A histidine on one of the target's helices is the landmark of this site, with a ring that can both pack against a side chain and hydrogen-bond to it. Beside the helix runs a strand with backbone free to pair. The target is a DUF2969 domain-containing protein from Lactobacillaceae, and the binder is a nanobody.

Target sequence: MARREKNVEIFEEEKMVNGNIVLELKTEKNELGSVRQDGNRFVVLLPNGETFKASSQKEAINILIRDYHLHRVN

Starting nanobody: QLQLVETGGGLVKPGGSLRLSCVVSGFDISDYDMAWVRQAPGKELEWVSSISDGGGSTYYEDSVKGRFTISTDNAKNTLYLQMSSLKPEDTAVYYCARFIILRGILYIYHWGQGTQVTVSS

In silico complex, binder last:
């Protein structure tokens, strides 16, 4: 039996904001937040205005997806 | 611009082979967990195979184990799926994707346009 699972599709969009590339993540219905590079670090902006710093874009994206996951299962 | 382009699909008879390719631009595939997922007519999207960031581990859905092989060529930023011993039930559109699994939920956060694989007599 193949595994059963639900899928969540997340869309990425790059924007230029004040000379910086910003990666926005969203579903069809909800925003997950954004990521921008700040020197050697990545700044994560959540929908509630909280920010976090990450050492890689992968880590930054993971913060956004984990935060979204926590909100949908709470 | 982030882009994933899947190619290599086609019509093949049962028992045949195909190699799917996914050429990626805008990010390095070695930095992310990458997957092949598929959608058969009238069915939900199904995870098929994945390869961990850095290429260290490969994983396969039970029905394709031993028949499909996932691999990467990091110099070409390309993901492959070698399919052999193809069966009619492998008929689907195949997509390459970045993904995360959290508590049994598959989060697909970037995927291409897909390539059609049809296995028929």
């Amino acid at each position: 039996m193949a595994r059963r699972e639900k899928n969540v599709e997340i869309f990425e969009e790059e924007k230029m904001v004040n000379g910086n590339i910003v990666l926005e993540l969203k579903t069809e219905k909800n925003e997950l937040g954004s990521v921008r590079q700040d020197g050697n670090r990545f700044v994560v902006l959540l929908p509630n205005g909280e920010t976090f710093k990450a050492s890689s874009q992968k880590e930054a994206i993971n913060i956004l997806i984990r935060d979204y996951h926590l909100h949908r299962v709470n | 611009q982030l882009q994933l382009v899947e190619t290599g699909g086609g019509l093949v008879k049962p028992g045949g082979s195909l190699r799917l390719s996914c050429v990626v631009s805008g990010f390095d595939i070695s930095d992310y967990d990458m997957a092949w997922v598929r959608q058969a007519p009238g069915k939900e999207l199904e995870w098929v195979s994945s390869i961990s960031d850095g290429g260290g581990s490969t994983y396969y859905e039970d029905s394709v184990k031993g028949r499909f092989t996932i691999s990467t060529d990091n110099a070409k930023n390309t993901l492959y799926l070698q399919m052999s011993s193809l069966k009619p039930e492998d008929t689907a559109v195949y997509y390459c994707a970045r993904f995360i699994i959290l508590r049994g939920i598959l989060y697909i956060y970037h995927w291409g346009q897909g390539t059609q694989v049809t296995v028929s007599s």

Numbering is sequential along each chain and follows no antibody scheme. Every structure and change in binding here comes from a computational prediction, and none is measured.

At the start, the binder's CDR3 loop pairs its backbone at Leu106 and Ile108 with target Lys6, Val8 and Ile10. Binder Tyr107 lies between strand and helix and hydrogen-bonds to that histidine, His69, while binder Ile100, Leu102 and Tyr109 rest against the helix. Each mutant is made from, and compared with, the best design so far, called the incumbent.

The replacement F99E, in CDR3, is predicted to diminish binding. Binder Phe99 has no lasting contact with the target, and the glutamate mutant cannot be placed reliably, so the contacts do not explain why trading a ring for a charge is costly in this background. The starting design remains the incumbent.

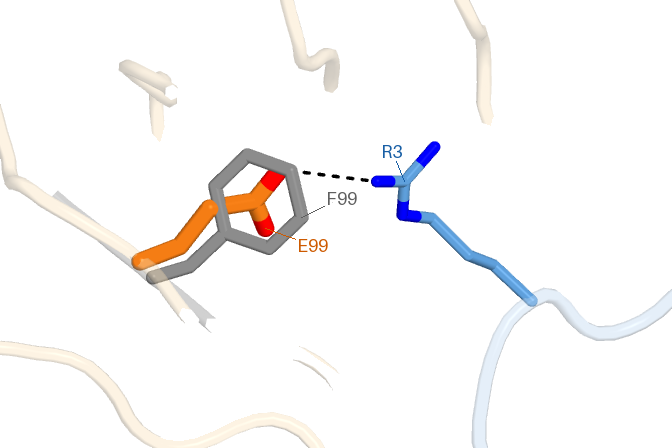
F99E is shown near target Arg3, with the old side chain in gray, the new one in orange and the target in blue. Only one of the repeated predictions is pictured each time, with dashes for its possible hydrogen bonds; the text goes by what most predictions agree on, which may be fewer bonds.

Together, Y32G, Y59E and I108L are predicted to boost binding, and all three are carried forward. In CDR1, Tyr32 hydrogen-bonds to target Gln57 and leans on Lys58, whereas glycine only grazes that lysine. Position 59, in CDR2, has no steady contact before or after, and Leu108 preserves the strand pairing. The salt bridges from binder Asp53 to target Lys58 and from binder Arg98 to target Glu12 disappear, while binder His110 and Trp111 gain hydrogen bonds to target Glu12 and the Ile10 backbone, respectively. A better fit along the strand may be responsible, but no single replacement can be credited.

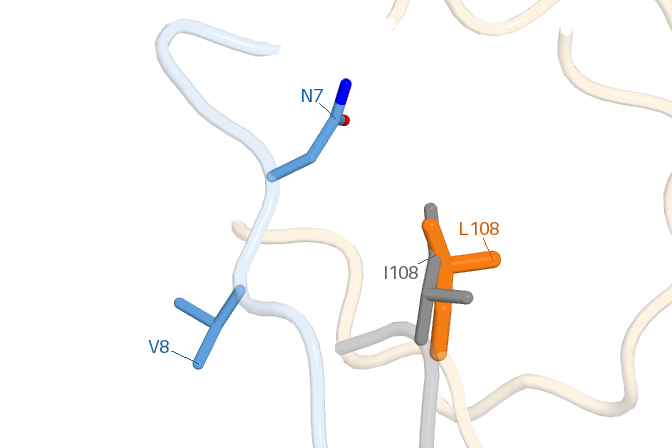
I108L is shown beside target Asn7 and Val8.

The reversal L108I is expected to leave binding about the same, so Leu108 stays. Isoleucine adds packing against target Asn7, but both isomers bond through their backbone to target Val8 and Ile10. Such pairing can accommodate either side chain, which suggests that the preceding gain owes little to position 108.

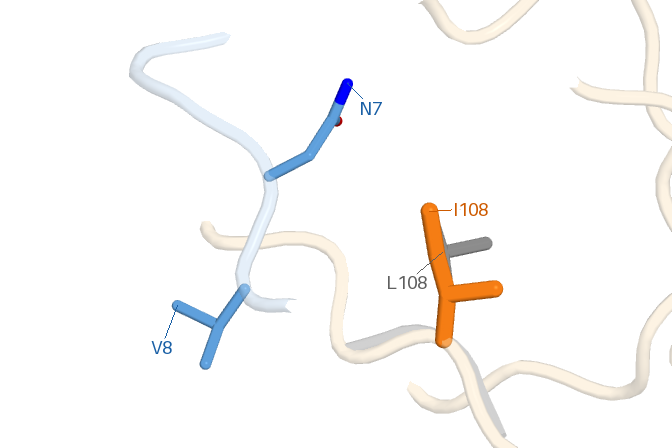
L108I is shown beside target Asn7 and Val8.

Y107V is predicted to diminish binding sharply. In the incumbent, Tyr107 touches target Val8, Ile65, Tyr68 and His69 and hydrogen-bonds to the histidine. The mutant has no dependable pose, but valine is presumably too short to span strand and helix, and it has no hydroxyl to offer.

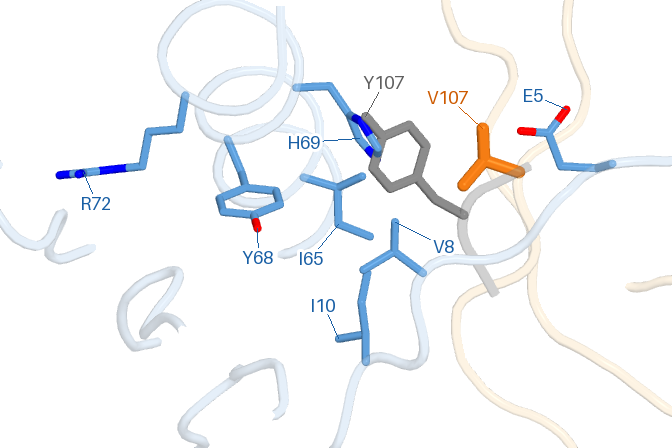
Y107V is shown among target residues including Val8, Ile65, Tyr68 and His69.

The mutant combining G32Y, I101F and I105V is expected to hurt binding and is set aside. In the incumbent, Gly32 brushes target Lys58, Ile101 has no regular partner, and Ile105 lies against target Lys6. The mutant adds two aromatic rings and trims a methyl group, but its placement is uncertain and the loss cannot be assigned to any one change.

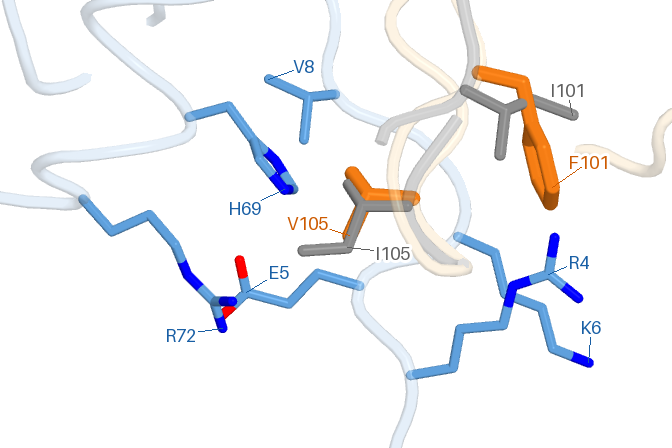
I105V and I101F are shown with target residues including Arg4, Lys6, Val8 and His69.

With L102Q, binding is predicted to diminish. Binder Leu102 sits against target Arg66 and His69, where it can cover an arginine's hydrocarbon stem and a histidine's ring. No reliable complex emerges for glutamine, whose polar amide probably suits this surface less well. Leucine is kept.

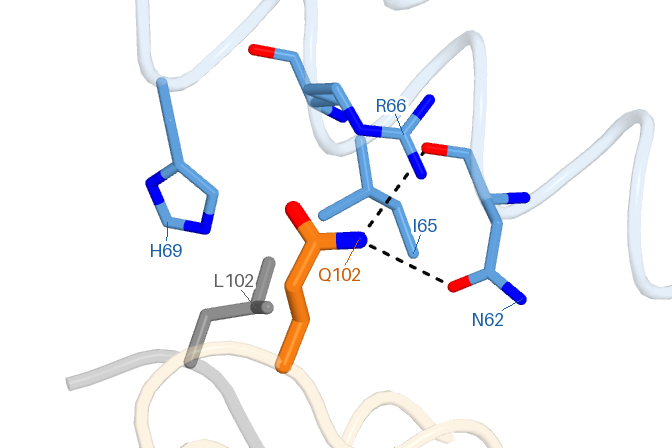
L102Q is shown with target Asn62, Ile65, Arg66 and His69.

Combining I100L, L102D and Y107L is expected to hurt binding badly. All three positions face the target helix, with binder Ile100 against target Asn62 and Ile65. The mutant, which cannot be positioned with confidence, changes the branching at 100, puts a charge at 102 and removes the ring and hydroxyl at 107. Losing the tyrosine may be enough, judging by Y107V, but the effects are not separated.

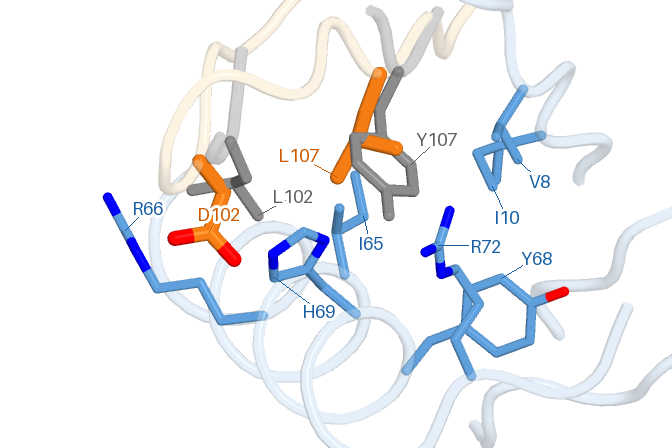
Y107L and L102D are laid onto the incumbent's pose, near target Val8, Ile65, Arg66 and His69.

E59Y, L102F and I105Q together are predicted to diminish binding greatly. They remove a binder charge that has no steady partner in the incumbent, enlarge the residue facing target Arg66 and His69, and make the one facing target Lys6 polar. Crowding or lost hydrophobic contact could contribute, though there is no trustworthy pose in which to check.

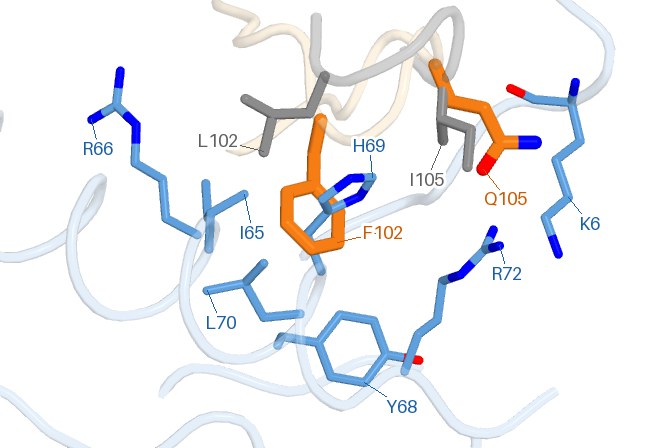
L102F and I105Q are laid onto the incumbent's pose, near target Lys6, Arg66 and His69.

The single replacement L102N is expected to hurt binding. Asparagine gives up leucine's contact with target Arg66, hydrogen-bonds to Asn62 and touches Ile65 and His69. Elsewhere, binder Asp33 gains a salt bridge to target Lys58 and binder Ile100 gains packing, but binder Tyr107 loses target Tyr68 and binder Tyr109 loses target Ile65. The new contacts apparently fail to repay the loosened aromatic packing: an added hydrogen bond has to be weighed against what shifts around it.

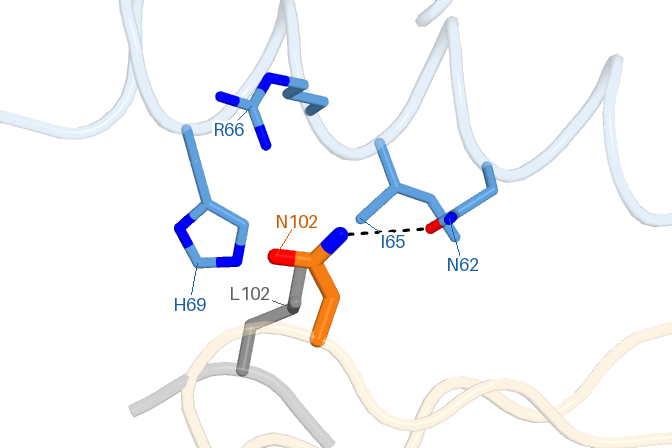
L102N is shown with target Asn62, Ile65, Arg66 and His69.

A mutant carrying G32S, R98Q and L102D is predicted to diminish binding severely. Binder Arg98 lies against target Lys58, so a neutral glutamine could ease repulsion, though it might also sacrifice packing. Serine adds a small side chain near the same lysine. The complex is too uncertain to read, but Asp102 is a reasonable suspect, since even neutral polar residues fare worse than leucine there.

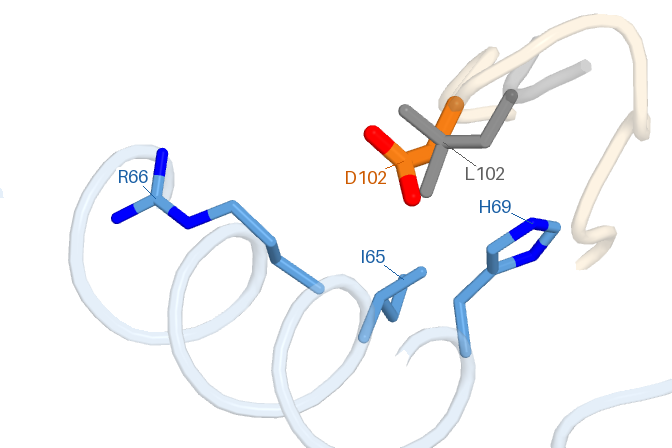
L102D is shown with target Ile65, Arg66 and His69.

Y107W is expected to hurt binding greatly. Tryptophan is aromatic and can donate a hydrogen bond, yet the mutant finds no convincing pose. The space between target Val8 and the helix seems to select for shape, and a broader ring with its donor elsewhere may be unable to reproduce tyrosine's bond to target His69.

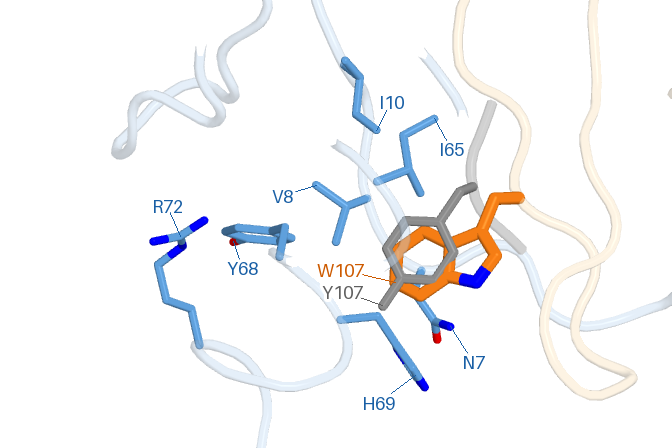
Y107W is shown among target residues including Val8, Ile10, Tyr68 and His69.

When L102M, Y107F and Y109R are made together, binding is predicted to diminish steeply. Methionine puts a more flexible chain against the helix, phenylalanine lacks the hydroxyl that bonds to target His69, and arginine brings charge to the hydrophobic patch of target Ile10, Ile61 and Ile65 that binder Tyr109 covers. Each is a plausible cost, and the mutant's pose is unresolved, so the value of the hydroxyl alone stays unknown.

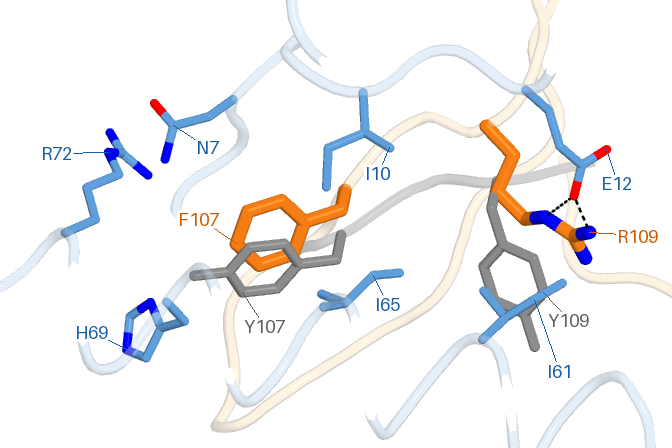
Y107F and Y109R are shown with target residues including Ile10, Ile61, Ile65 and His69.

Y107R is expected to hurt binding severely. Arginine has reach, but it puts a flexible, charged chain where the tyrosine ring meets target Val8, Ile65 and Tyr68. No credible complex results, and the likely reading is that this largely nonpolar space accommodates charge poorly. The incumbent keeps Tyr107.

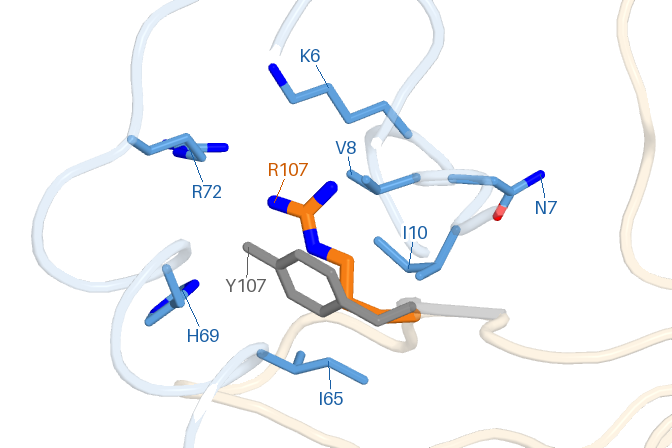
Y107R is laid onto the incumbent's pose, near target Val8, Ile65, His69 and Arg72.

L106S is predicted to boost binding, and this mutant becomes the incumbent. Serine retains the backbone bonds to target Lys6 and Val8 and the contact with Asn7, but drops leucine's packing against target Arg4. That arginine now hydrogen-bonds to binder Ser50 and rests on binder Ile101, while binder Leu108 picks up target Asn7. The smaller side chain may give the arginine room to settle against the nanobody.

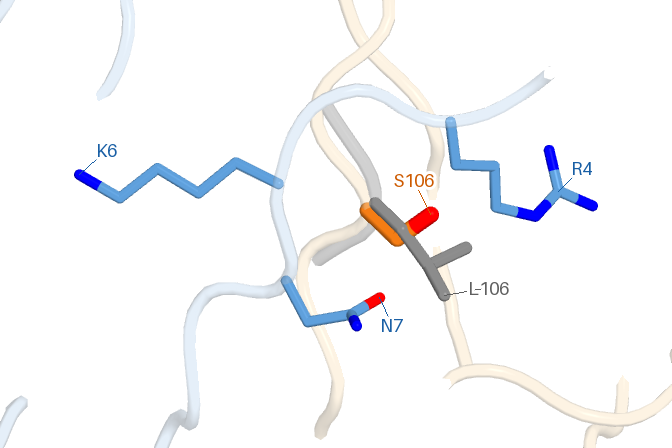
L106S is shown with target Arg4, Lys6 and Asn7.

The combination of S50R, L102F and S106Y is expected to hurt binding badly. In CDR2, Arg50 exchanges serine's hydrogen bond to target Arg4 for a salt bridge to Glu5. Binder Tyr106 also touches target Glu5 and keeps the strand pairing, and binder Phe102 keeps leucine's partners. However, binder Trp47 and Ile101 both lose target Arg4, and binder Leu45 loses its backbone hydrogen bond to target Asn7. Added bulk and positive charge plausibly displace the target arginine, although no replacement is isolated.

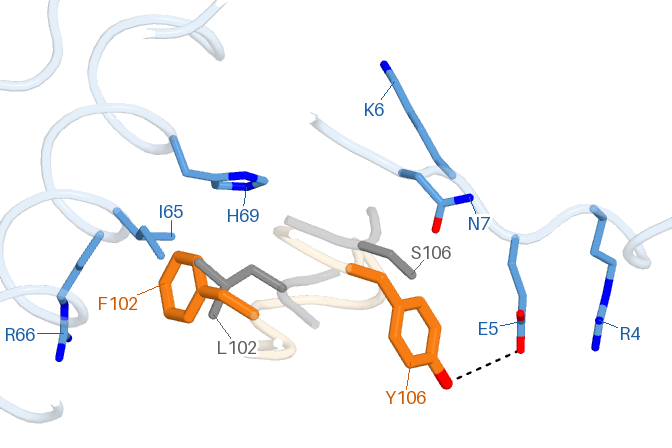
S106Y and L102F are shown with target residues including Arg4, Glu5, Arg66 and His69.

R103S, in CDR3, is expected to help binding and is carried forward. Binder Arg103 scarcely reaches target His69, whereas serine hydrogen-bonds to it. Nearby, binder Leu102 gains contact with target Ile65 as binder Ile100 loses target Asn62. A short polar residue may let this part of the loop sit more comfortably on the helix.

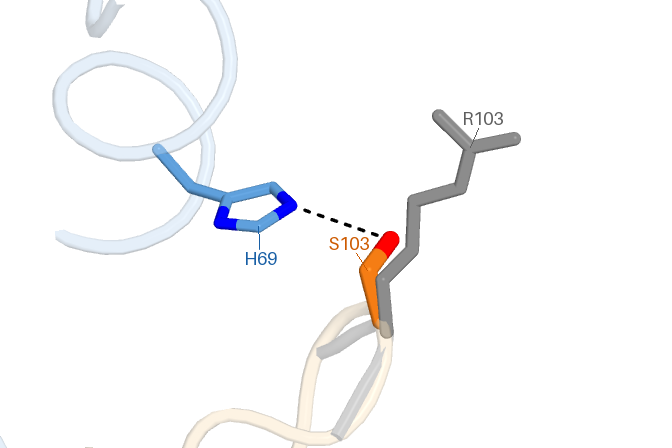
R103S is shown beside target His69.

Made together, D28T, F99E and I105V are predicted to boost binding, giving a new incumbent. Position 28, in CDR1, has no steady contact either way. Binder Glu99 forms a salt bridge with target Arg4, and binder Val105 adds target His69 to isoleucine's contacts with Lys6 and Val8. Binder Gly104 joins the backbone pairing at target Lys6, and binder Arg98 leaves the like-charged target Lys58, though binder Ser103 loses its hydrogen bond. F99E alone is unfavorable in the starting design, so its effect may depend on the changed surroundings of target Arg4, but its share of this gain is unknown.

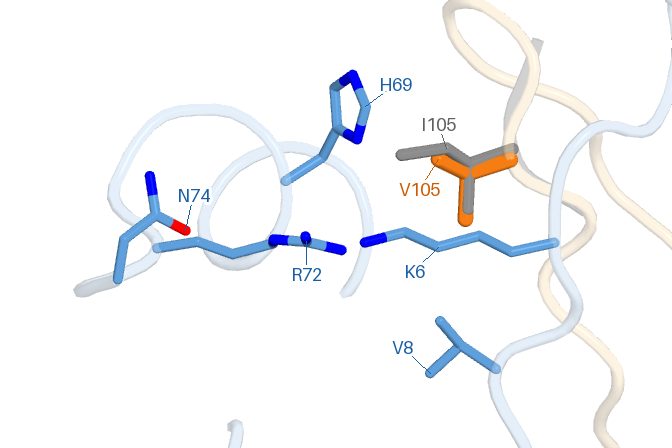
I105V is shown with target residues including Lys6, Val8 and His69.

This incumbent is the best design overall and is predicted to bind far better than the start. It carries D28T, Y32G, Y59E, F99E, R103S, I105V, L106S and I108L.

Final nanobody: QLQLVETGGGLVKPGGSLRLSCVVSGFTISDGDMAWVRQAPGKELEWVSSISDGGGSTEYEDSVKGRFTISTDNAKNTLYLQMSSLKPEDTAVYYCAREIILSGVSYLYHWGQGTQVTVSS

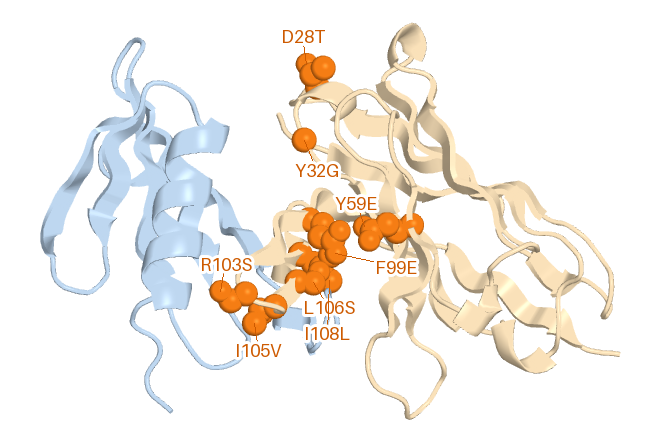
The whole final complex shows the target in pale blue, the binder in pale orange and the side chains that differ from the start as orange spheres.

For this target, the predictions favor a CDR3 that pairs with the strand while laying hydrophobic side chains against the helix. Binder positions 104, 106 and 108 supply the backbone pairing, extended by hydrogen bonds from His110 and Trp111. Serine is preferred to leucine at 106, while leucine and isoleucine serve about equally at 108. Toward the helix, the clearest preference is tyrosine at 107, bonded to target His69, followed by leucine at 102. Binder Tyr109 covers the target's isoleucine patch, though it is never varied alone.

The predictions also favor room and complementary charge for target Arg3 and Arg4. In the final complex, binder Glu59 forms salt bridges with both, and binder Trp47, Ser50, Glu99, Ile101 and Ser106 gather around the latter. At binder position 103, a small polar residue is preferred to arginine. The changes to avoid, as modelled, are smaller, larger or charged substitutes for Tyr107, polar residues at 102 and, less certainly, bulk or positive charge where the binder receives target Arg4.